Our target was a KOW domain-containing protein from Oxalobacteraceae, and the sequence shown may be just one domain of it. The site spanned strands, loops and a short stretch of helix.

The target sequence: MKKDPIGPGSTVKFDSEDGPQTGTVHEIKTDLTNGAKVALVRVAGTLSGAPWRVPVNDLTHAEAA

The starting binder, an antibody Fv: VH: EVQLVQSGAEVKKPGESLKISCKGSGYNFTNSFIGWVRQMPGKGLEWMGYIDPSTSKKRYSEKFKVQVTISADKSISTAYLQWSSLKASDTAMYYCARSSLGRTDRDYDVVWGQGTLVTVSS VL: DIVMTQTPLSLSVTPGQPASISCRSSQSLVDIYIPRPLHWYLQKPGQSPQLLIYEVSNRASGVPDRFSGSGSGTDFTLKISRVEAEDVGVYYCMQSLPTPVTFGQGTKVEIK

Predicted complex (target, then binder):
Amino acid sequence: MKKDPIGPGSTVKFDSEDGPQTGTVHEIKTDLTNGAKVALVRVAGTLSGAPWRVPVNDLTHAEAA
Amino acid sequence: EVQLVQSGAEVKKPGESLKISCKGSGYNFTNSFIGWVRQMPGKGLEWMGYIDPSTSKKRYSEKFKVQVTISADKSISTAYLQWSSLKASDTAMYYCARSSLGRTDRDYDVVWGQGTLVTVSS
Amino acid sequence: DIVMTQTPLSLSVTPGQPASISCRSSQSLVDIYIPRPLHWYLQKPGQSPQLLIYEVSNRASGVPDRFSGSGSGTDFTLKISRVEAEDVGVYYCMQSLPTPVTFGQGTKVEIK
Repeated sequence: MKKDPIGPGSTVKFDSEDGPQTGTVHEIKTDLTNGAKVALVRVAGTLSGAPWRVPVNDLTHAEAA
Repeated sequence: EVQLVQSGAEVKKPGESLKISCKGSGYNFTNSFIGWVRQMPGKGLEWMGYIDPSTSKKRYSEKFKVQVTISADKSISTAYLQWSSLKASDTAMYYCARSSLGRTDRDYDVVWGQGTLVTVSS
Repeated sequence: DIVMTQTPLSLSVTPGQPASISCRSSQSLVDIYIPRPLHWYLQKPGQSPQLLIYEVSNRASGVPDRFSGSGSGTDFTLKISRVEAEDVGVYYCMQSLPTPVTFGQGTKVEIK
């Protein structure tokens, strides 16, 4: 069974300068200058609650723990 | 106000290296990607690639992947486009651009730099 | 790569008359994340490009309502209901399906 495309509500993982991250996609936006599809990802444990901005192509599905 | 200010025009010879810059101001530099677009004289627009300053990840158009390096220094809010060995065919106007992604609102704001003319002649 | 084809490549328009620019893609522009990934830019003489229309039909901030966009699938149109002198420049369509993004060849609009 193929996994659903990544979208709002998906649990995802990605690499960052602070190491690997896991979070939930809040919404998808487009960068109108280059066409990148950018996910706003909420990472659990982030004190500010600010979403991470991650290109969809850099995300993979993560298993819910 | 959001601005992208590019480095000045360059006149170079084939084989020389070059690094041009794009400095962002008026927004948090790591909140937006920086894209690069080439416009050859009398020609249309060509997307070259982008960088995410927050992660340093970059993506290139296949055409440009070997020809240029895209980079950024977030500590000085600056993105770069760089050649190790220029060719006459690199003569063009080069633009940087960024788009606000907005929040949940639909208010997109797109800003382009003024362009950097690069002339490569023997 | 998706090839974007604009017609015409050049337009001479009497002031006050309408203009219409066609943009055709080599593949259907359908995206599950962002609907209608087709956009229009204007590059006025001596200036950087500026966003005109995004997602087929939405005018960017400050763009007059004489500009409208339409289309779906592979066929898209930009219309200027009454061309003014300030509308001269080169109009580009751009698709934003997954990389690489591509632009049309441009349509030069001038006043005759």

The structures and outcomes were all computed rather than measured, so read every effect on binding as a prediction. Numbering is sequential along each chain. Binder residues are always marked heavy or light, and the others belong to the target.

The first trial combined heavy Gly35Ser, heavy Lys57Asn, light Ile34Trp and light Val101Ser, and the predicted effect was neutral. Neither design could be placed reliably on the target, so there were no contacts to compare. The starting design remained the current lead.

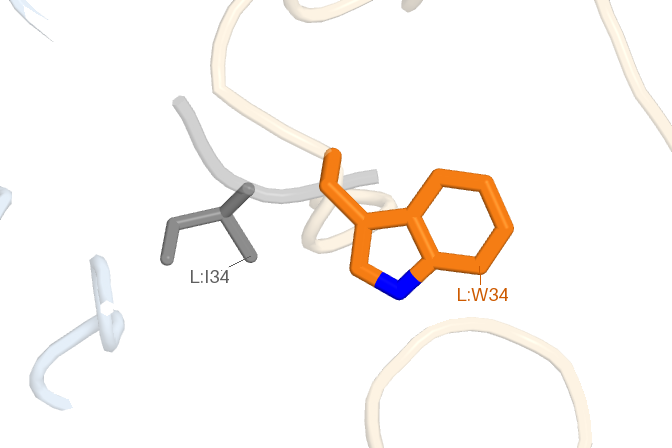
Light Ile34Trp, with the old binder laid onto the new pose, the old side chain gray and the new orange; target residues, blue elsewhere, are too distant to draw. Throughout, dashed lines are the polar contacts of just the one model drawn; the discussion ignores those that don't recur across predictions.

Heavy Gly35Arg and heavy Arg98Lys, in trial 2, were predicted to diminish binding. The pose was still uncertain, leaving no structural explanation.

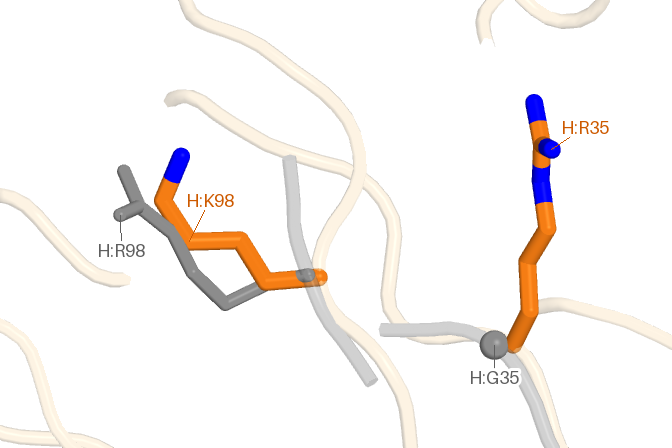
Heavy Arg98Lys and heavy Gly35Arg, with the old binder laid onto the new pose and no target residue near enough to show.

Trial 3 made heavy Arg98Asn, heavy Arg103Leu, light Ile34Val and light Ser96Asp, with a negative predicted effect. Again, no dependable contacts could tell us why.

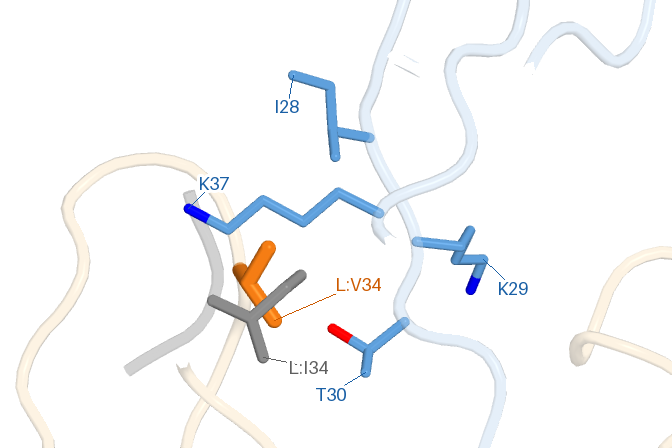
Light Ile34Val with target Ile28, Lys29, Thr30 and Lys37.

In trial 4, heavy Asp52Gln and light Ile34Val were predicted to boost binding greatly. A credible pose emerged, with heavy Gln52 hydrogen-bonded to Asp58 and light Val34 against Ile28, Lys29 and Thr30. A neutral amide plausibly suited Asp58 better than another negative charge, though the trial did not separate the substitutions. Both were carried forward.

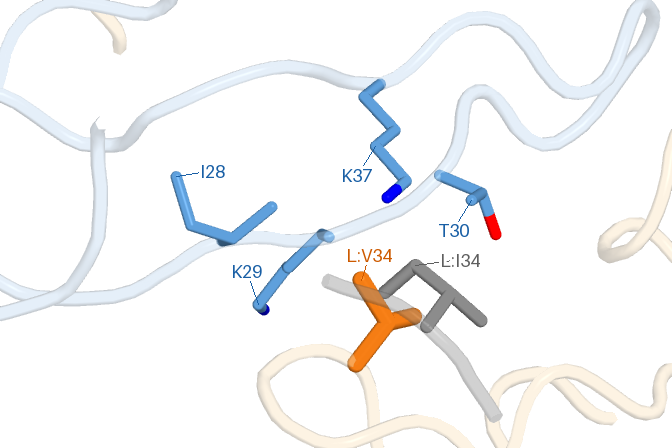
Light Ile34Val beside target Ile28, Lys29, Thr30 and Lys37.

Trial 5 introduced heavy Thr55Arg and light Glu55Trp, leaving predicted binding about the same. Heavy Arg55 formed a salt bridge with Asp58, which the threonine had only grazed. Light Trp55 lay against Lys29, Thr30 and Leu32 but gave up the glutamate's salt bridge to Lys29. Elsewhere, light Asp31 paired with Lys37, while heavy Lys57 lost its hydrogen bond to the Asn57 backbone. The gains and losses may have cancelled, and the current lead stayed.

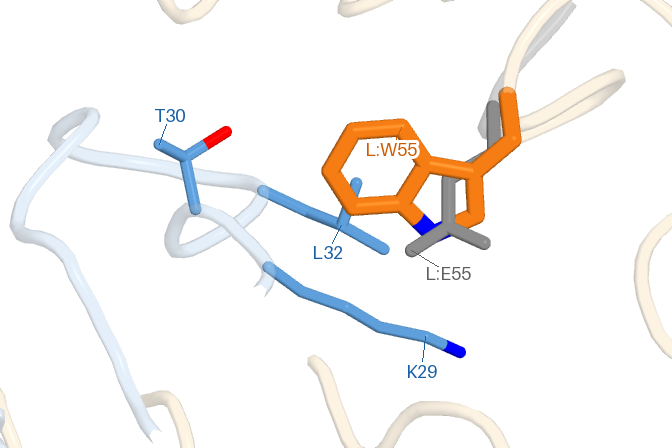
Light Glu55Trp with target Lys29, Thr30 and Leu32.

For heavy Ser100Pro, heavy Arg103Pro, heavy Val110Leu and light Ser96Thr, in trial 6, the predicted effect was positive. Light Thr96 kept the serine's hydrogen bond to Thr30 and, a methyl group larger, also reached Gly35. Heavy Pro100 lost a backbone hydrogen bond to Arg53, heavy Pro103 kept Trp52 but lost a salt bridge to Asp18, and heavy Leu110 kept Thr33 but not Leu32. In exchange, heavy Leu101 met Arg53, heavy Thr104 met Pro51, and heavy Asp105 hydrogen-bonded to Ser48. Perhaps the prolines stiffened heavy CDR3 in a useful shape, but no single substitution could take the credit. This became the current lead.

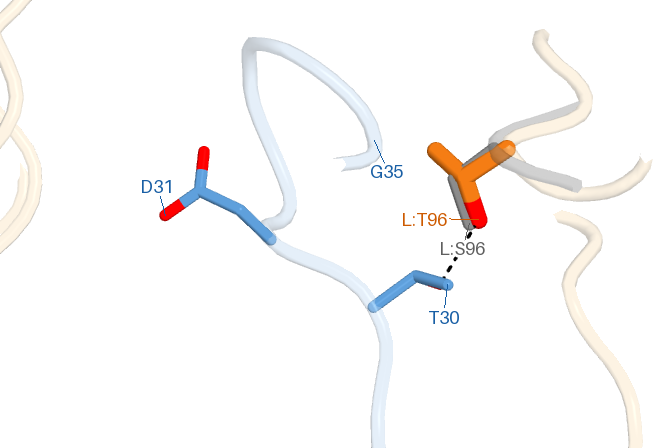
Light Ser96Thr with target Thr30, Asp31 and Gly35.

Trial 7 brought heavy Ala97Asn, heavy Leu101Trp, heavy Thr104Ile and light Thr96Tyr, which were predicted to diminish binding sharply. Heavy Asn97 added a hydrogen bond to Asn34, and heavy Trp101 kept the leucine's partners. However, side-chain hydrogen bonds disappeared from heavy position 104 to the Pro51 backbone and from light position 96 to Thr30, and heavy Ser99 lost its bond to Thr33. Small, well-placed hydroxyls may have mattered more than added bulk.

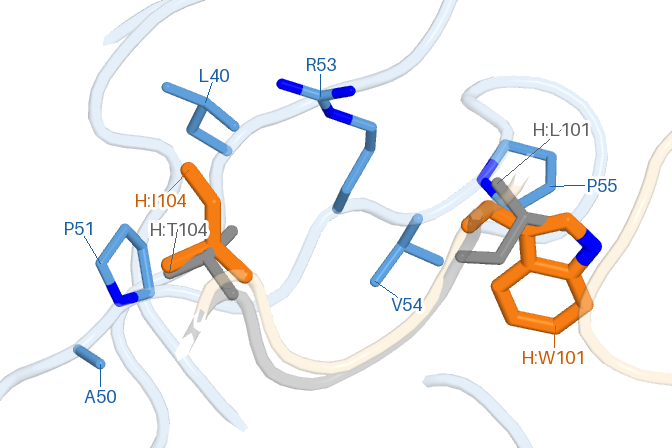
Heavy Thr104Ile and heavy Leu101Trp with target Leu40, Ala50, Pro51, Arg53, Val54 and Pro55.

Light Tyr33Met and light His39Asp gave trial 8 a negative predicted effect. The tyrosine had rested on Gly7, Pro8 and Ile28, and the histidine on Leu32, whereas their replacements only brushed those surfaces. Light Met94 also lost Leu32, and light Leu97 lost Lys37. The rings probably covered these nonpolar patches better than a flexible chain or a short carboxylate could.

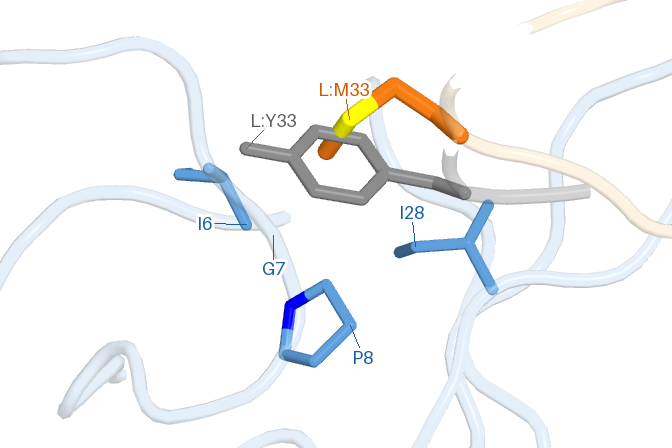
Light Tyr33Met with target Ile6, Gly7, Pro8 and Ile28.

Trial 9, with heavy Thr55His, heavy Leu101Trp, heavy Leu110Asn and light Glu55Trp, was predicted to diminish binding. Heavy His55 gained a hydrogen bond to Asp58, heavy Asn110 traded packing for a hydrogen bond at Thr33, and heavy Trp101 still touched Arg53 and Pro55. The salt bridges from light Glu55 to Lys29 and heavy Lys57 to Asp58 both vanished, which together may have outweighed the gains.

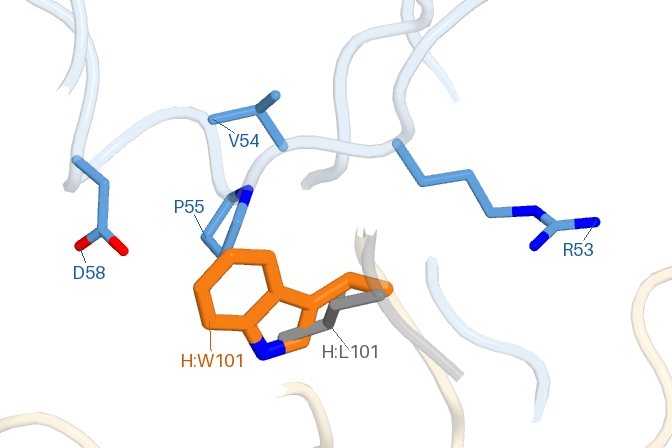
Heavy Leu101Trp with target Arg53, Val54, Pro55 and Asp58.

In trial 10 came heavy Phe33Trp, heavy Ser99Gln, heavy Leu101Ile and heavy Gly102Arg, and the predicted effect was strongly negative. Heavy Trp33 preserved the phenylalanine's contacts. Heavy Gln99 shifted to Leu32, abandoning hydrogen bonds to Asp31 and Thr33, and heavy Ile101 no longer reached Pro55. Heavy Arg102 lost the glycine's backbone pairing with Arg53, suggesting that the loop had been pushed out of its close fit.

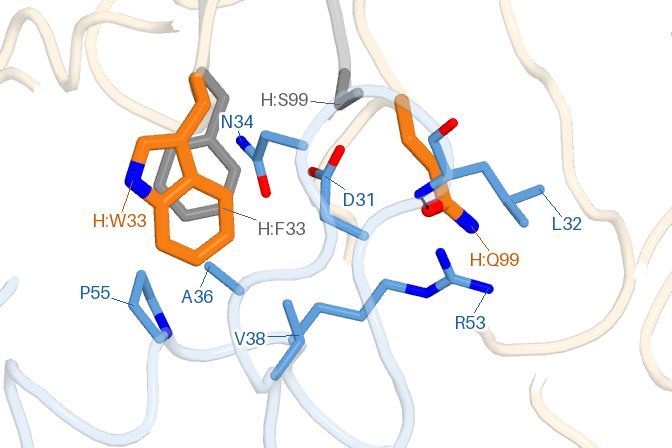
Heavy Phe33Trp and heavy Ser99Gln with target Asp31, Leu32, Asn34, Ala36, Val38, Arg53 and Pro55.

Heavy Gly102Arg and light Val101Trp, in trial 11, were predicted to diminish binding greatly. The glycine had paired with the Arg53 backbone and the valine had touched Asn34, but now no trustworthy pose remained. Either large side chain could have crowded the interface.

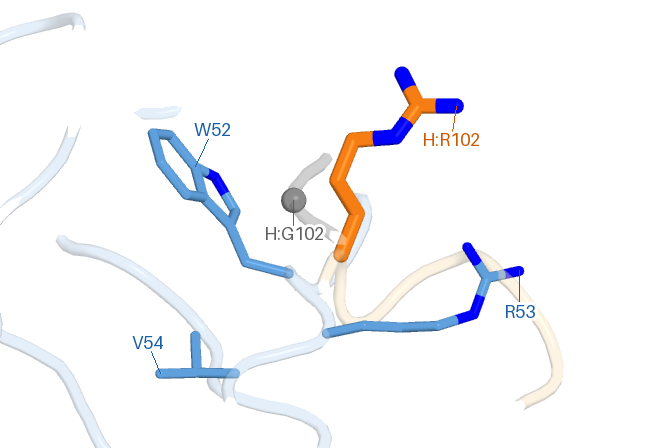
Heavy Gly102Arg, laid onto the earlier design's pose, with target Trp52, Arg53 and Val54.

Trial 12 paired heavy Gly102Gln with heavy Thr104Trp, for a negative predicted effect. Heavy Gln102 retained the backbone bond to Arg53, so that bond did not strictly require glycine. Heavy Trp104 lost the threonine's hold on Pro51 and only skimmed Trp52. Heavy Asp105 let go of Ser48 and Ala50, and heavy Arg106 of Asp18, as though the added bulk had displaced this stretch of loop.

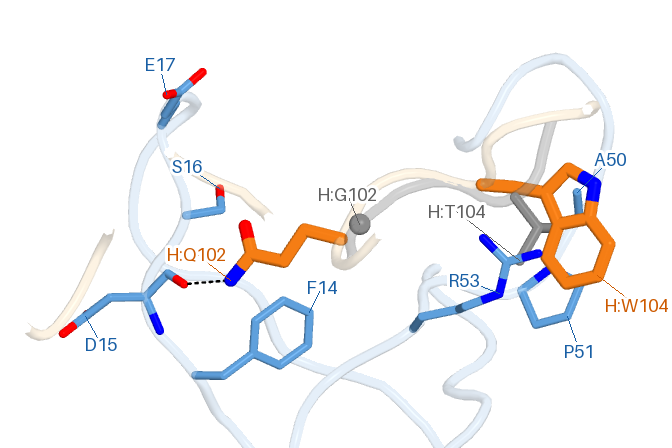
Heavy Thr104Trp and heavy Gly102Gln with target Phe14, Asp15, Ser16, Glu17, Ala50, Pro51 and Arg53.

Trial 13 restored starting residues through heavy Gln52Asp and heavy Pro103Arg, and was predicted to diminish binding. Heavy Arg103 touched Trp52 as the proline had. Heavy Asp52, however, put a negative charge near Asp58 where there had been a hydrogen bond. Repulsion would fit both this result and trial 4, although neither isolated it.

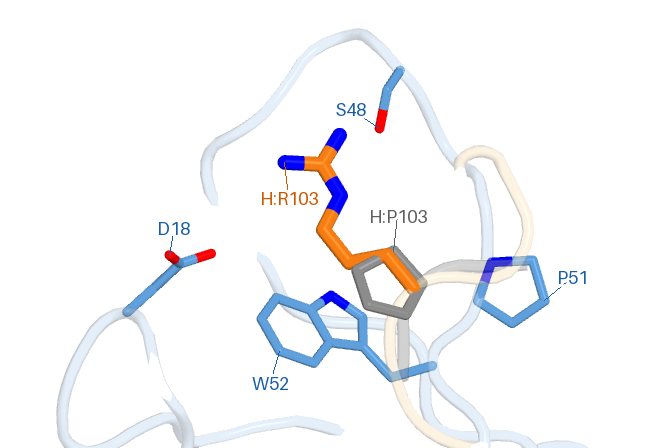
Heavy Pro103Arg with target Asp18, Ser48, Pro51 and Trp52.

With heavy Ser99His and heavy Thr104Arg, in trial 14, the predicted effect was negative. Heavy His99 exchanged hydrogen bonds to Asp31 and Thr33 for a bond to Arg53 and contact with Leu32. Heavy Arg104 left Pro51 and found no lasting partner, while heavy Asp105 and heavy Arg106 again lost theirs. Every replacement of heavy Thr104 had removed its side-chain bond to Pro51, hinting that the hydroxyl helped seat the loop.

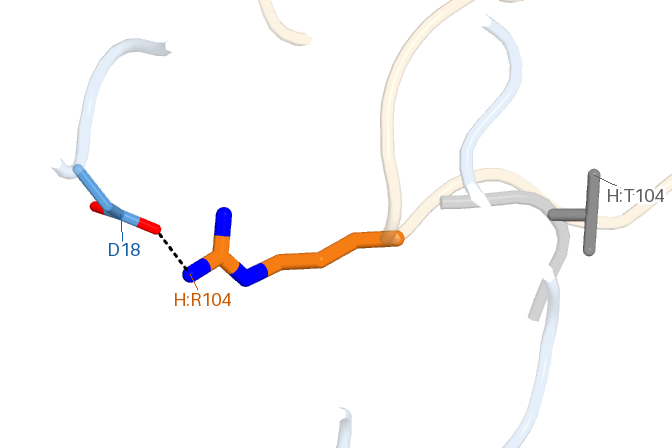
Heavy Thr104Arg with target Asp18, the old binder laid onto the new pose.

Trial 15 combined heavy Tyr50Lys, heavy Gly102Leu, heavy Pro103Met and light Thr96Pro, and was predicted to diminish binding severely. The old residues had engaged Asn34, Ala36, Arg53, Trp52, Thr30 and Gly35. The variant could not be positioned with confidence, so the cause stayed unresolved.

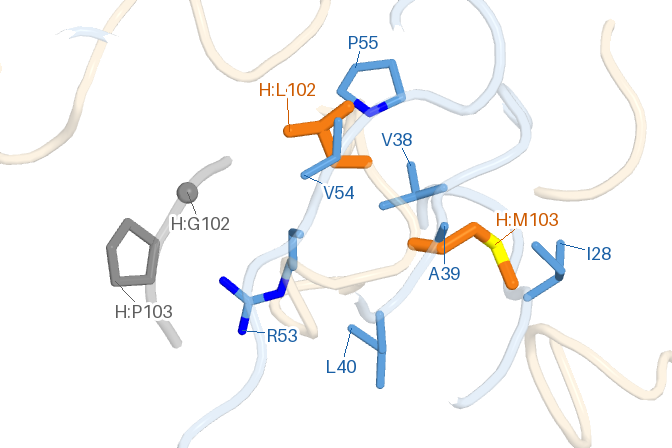
Heavy Pro103Met and heavy Gly102Leu, laid onto the earlier design's pose, with target Ile28, Val38, Ala39, Leu40, Arg53, Val54 and Pro55.

The best design overall came from trial 6, carrying heavy Asp52Gln, heavy Ser100Pro, heavy Arg103Pro, heavy Val110Leu, light Ile34Val and light Ser96Thr. Its predicted binding was far better than the start's, with moderate confidence in the modelled interface.

Its sequence: VH: EVQLVQSGAEVKKPGESLKISCKGSGYNFTNSFIGWVRQMPGKGLEWMGYIQPSTSKKRYSEKFKVQVTISADKSISTAYLQWSSLKASDTAMYYCARSPLGPTDRDYDLVWGQGTLVTVSS VL: DIVMTQTPLSLSVTPGQPASISCRSSQSLVDIYVPRPLHWYLQKPGQSPQLLIYEVSNRASGVPDRFSGSGSGTDFTLKISRVEAEDVGVYYCMQTLPTPVTFGQGTKVEIK

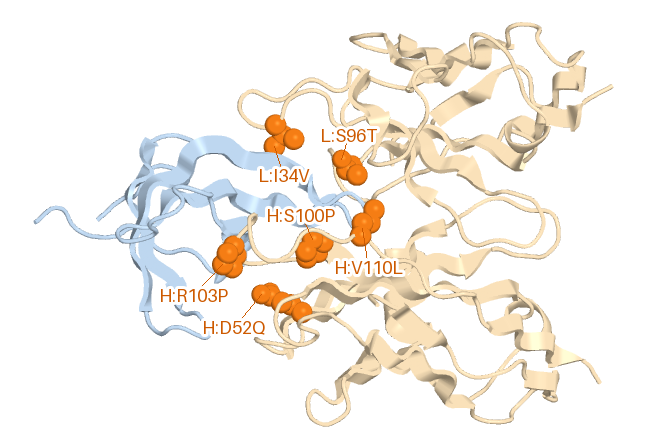
The whole final complex, with the target pale blue, the binder pale orange and side chains that differ from the start as orange spheres.

So what did this target want? Because substitutions always came in groups, the preferences at each position are inferences. The predictions favored a heavy CDR3 lying closely along target Pro51 to Arg53, with tiny heavy Gly102, compact heavy Pro103 and the hydroxyl of heavy Thr104. They favored small hydrogen-bonding side chains at heavy Ser99 and light Thr96, facing Thr30, Asp31 and Thr33. Rings at heavy Phe33, light Tyr33 and light His39 supplied packing, as did the small nonpolar light Val34. Near Asp58, the models preferred neutral heavy Gln52 and positive heavy Lys57. The changes to avoid, by these predictions, were an acid at heavy position 52, loss of those light-chain rings, and bulky side chains at heavy positions 99, 102 and 104.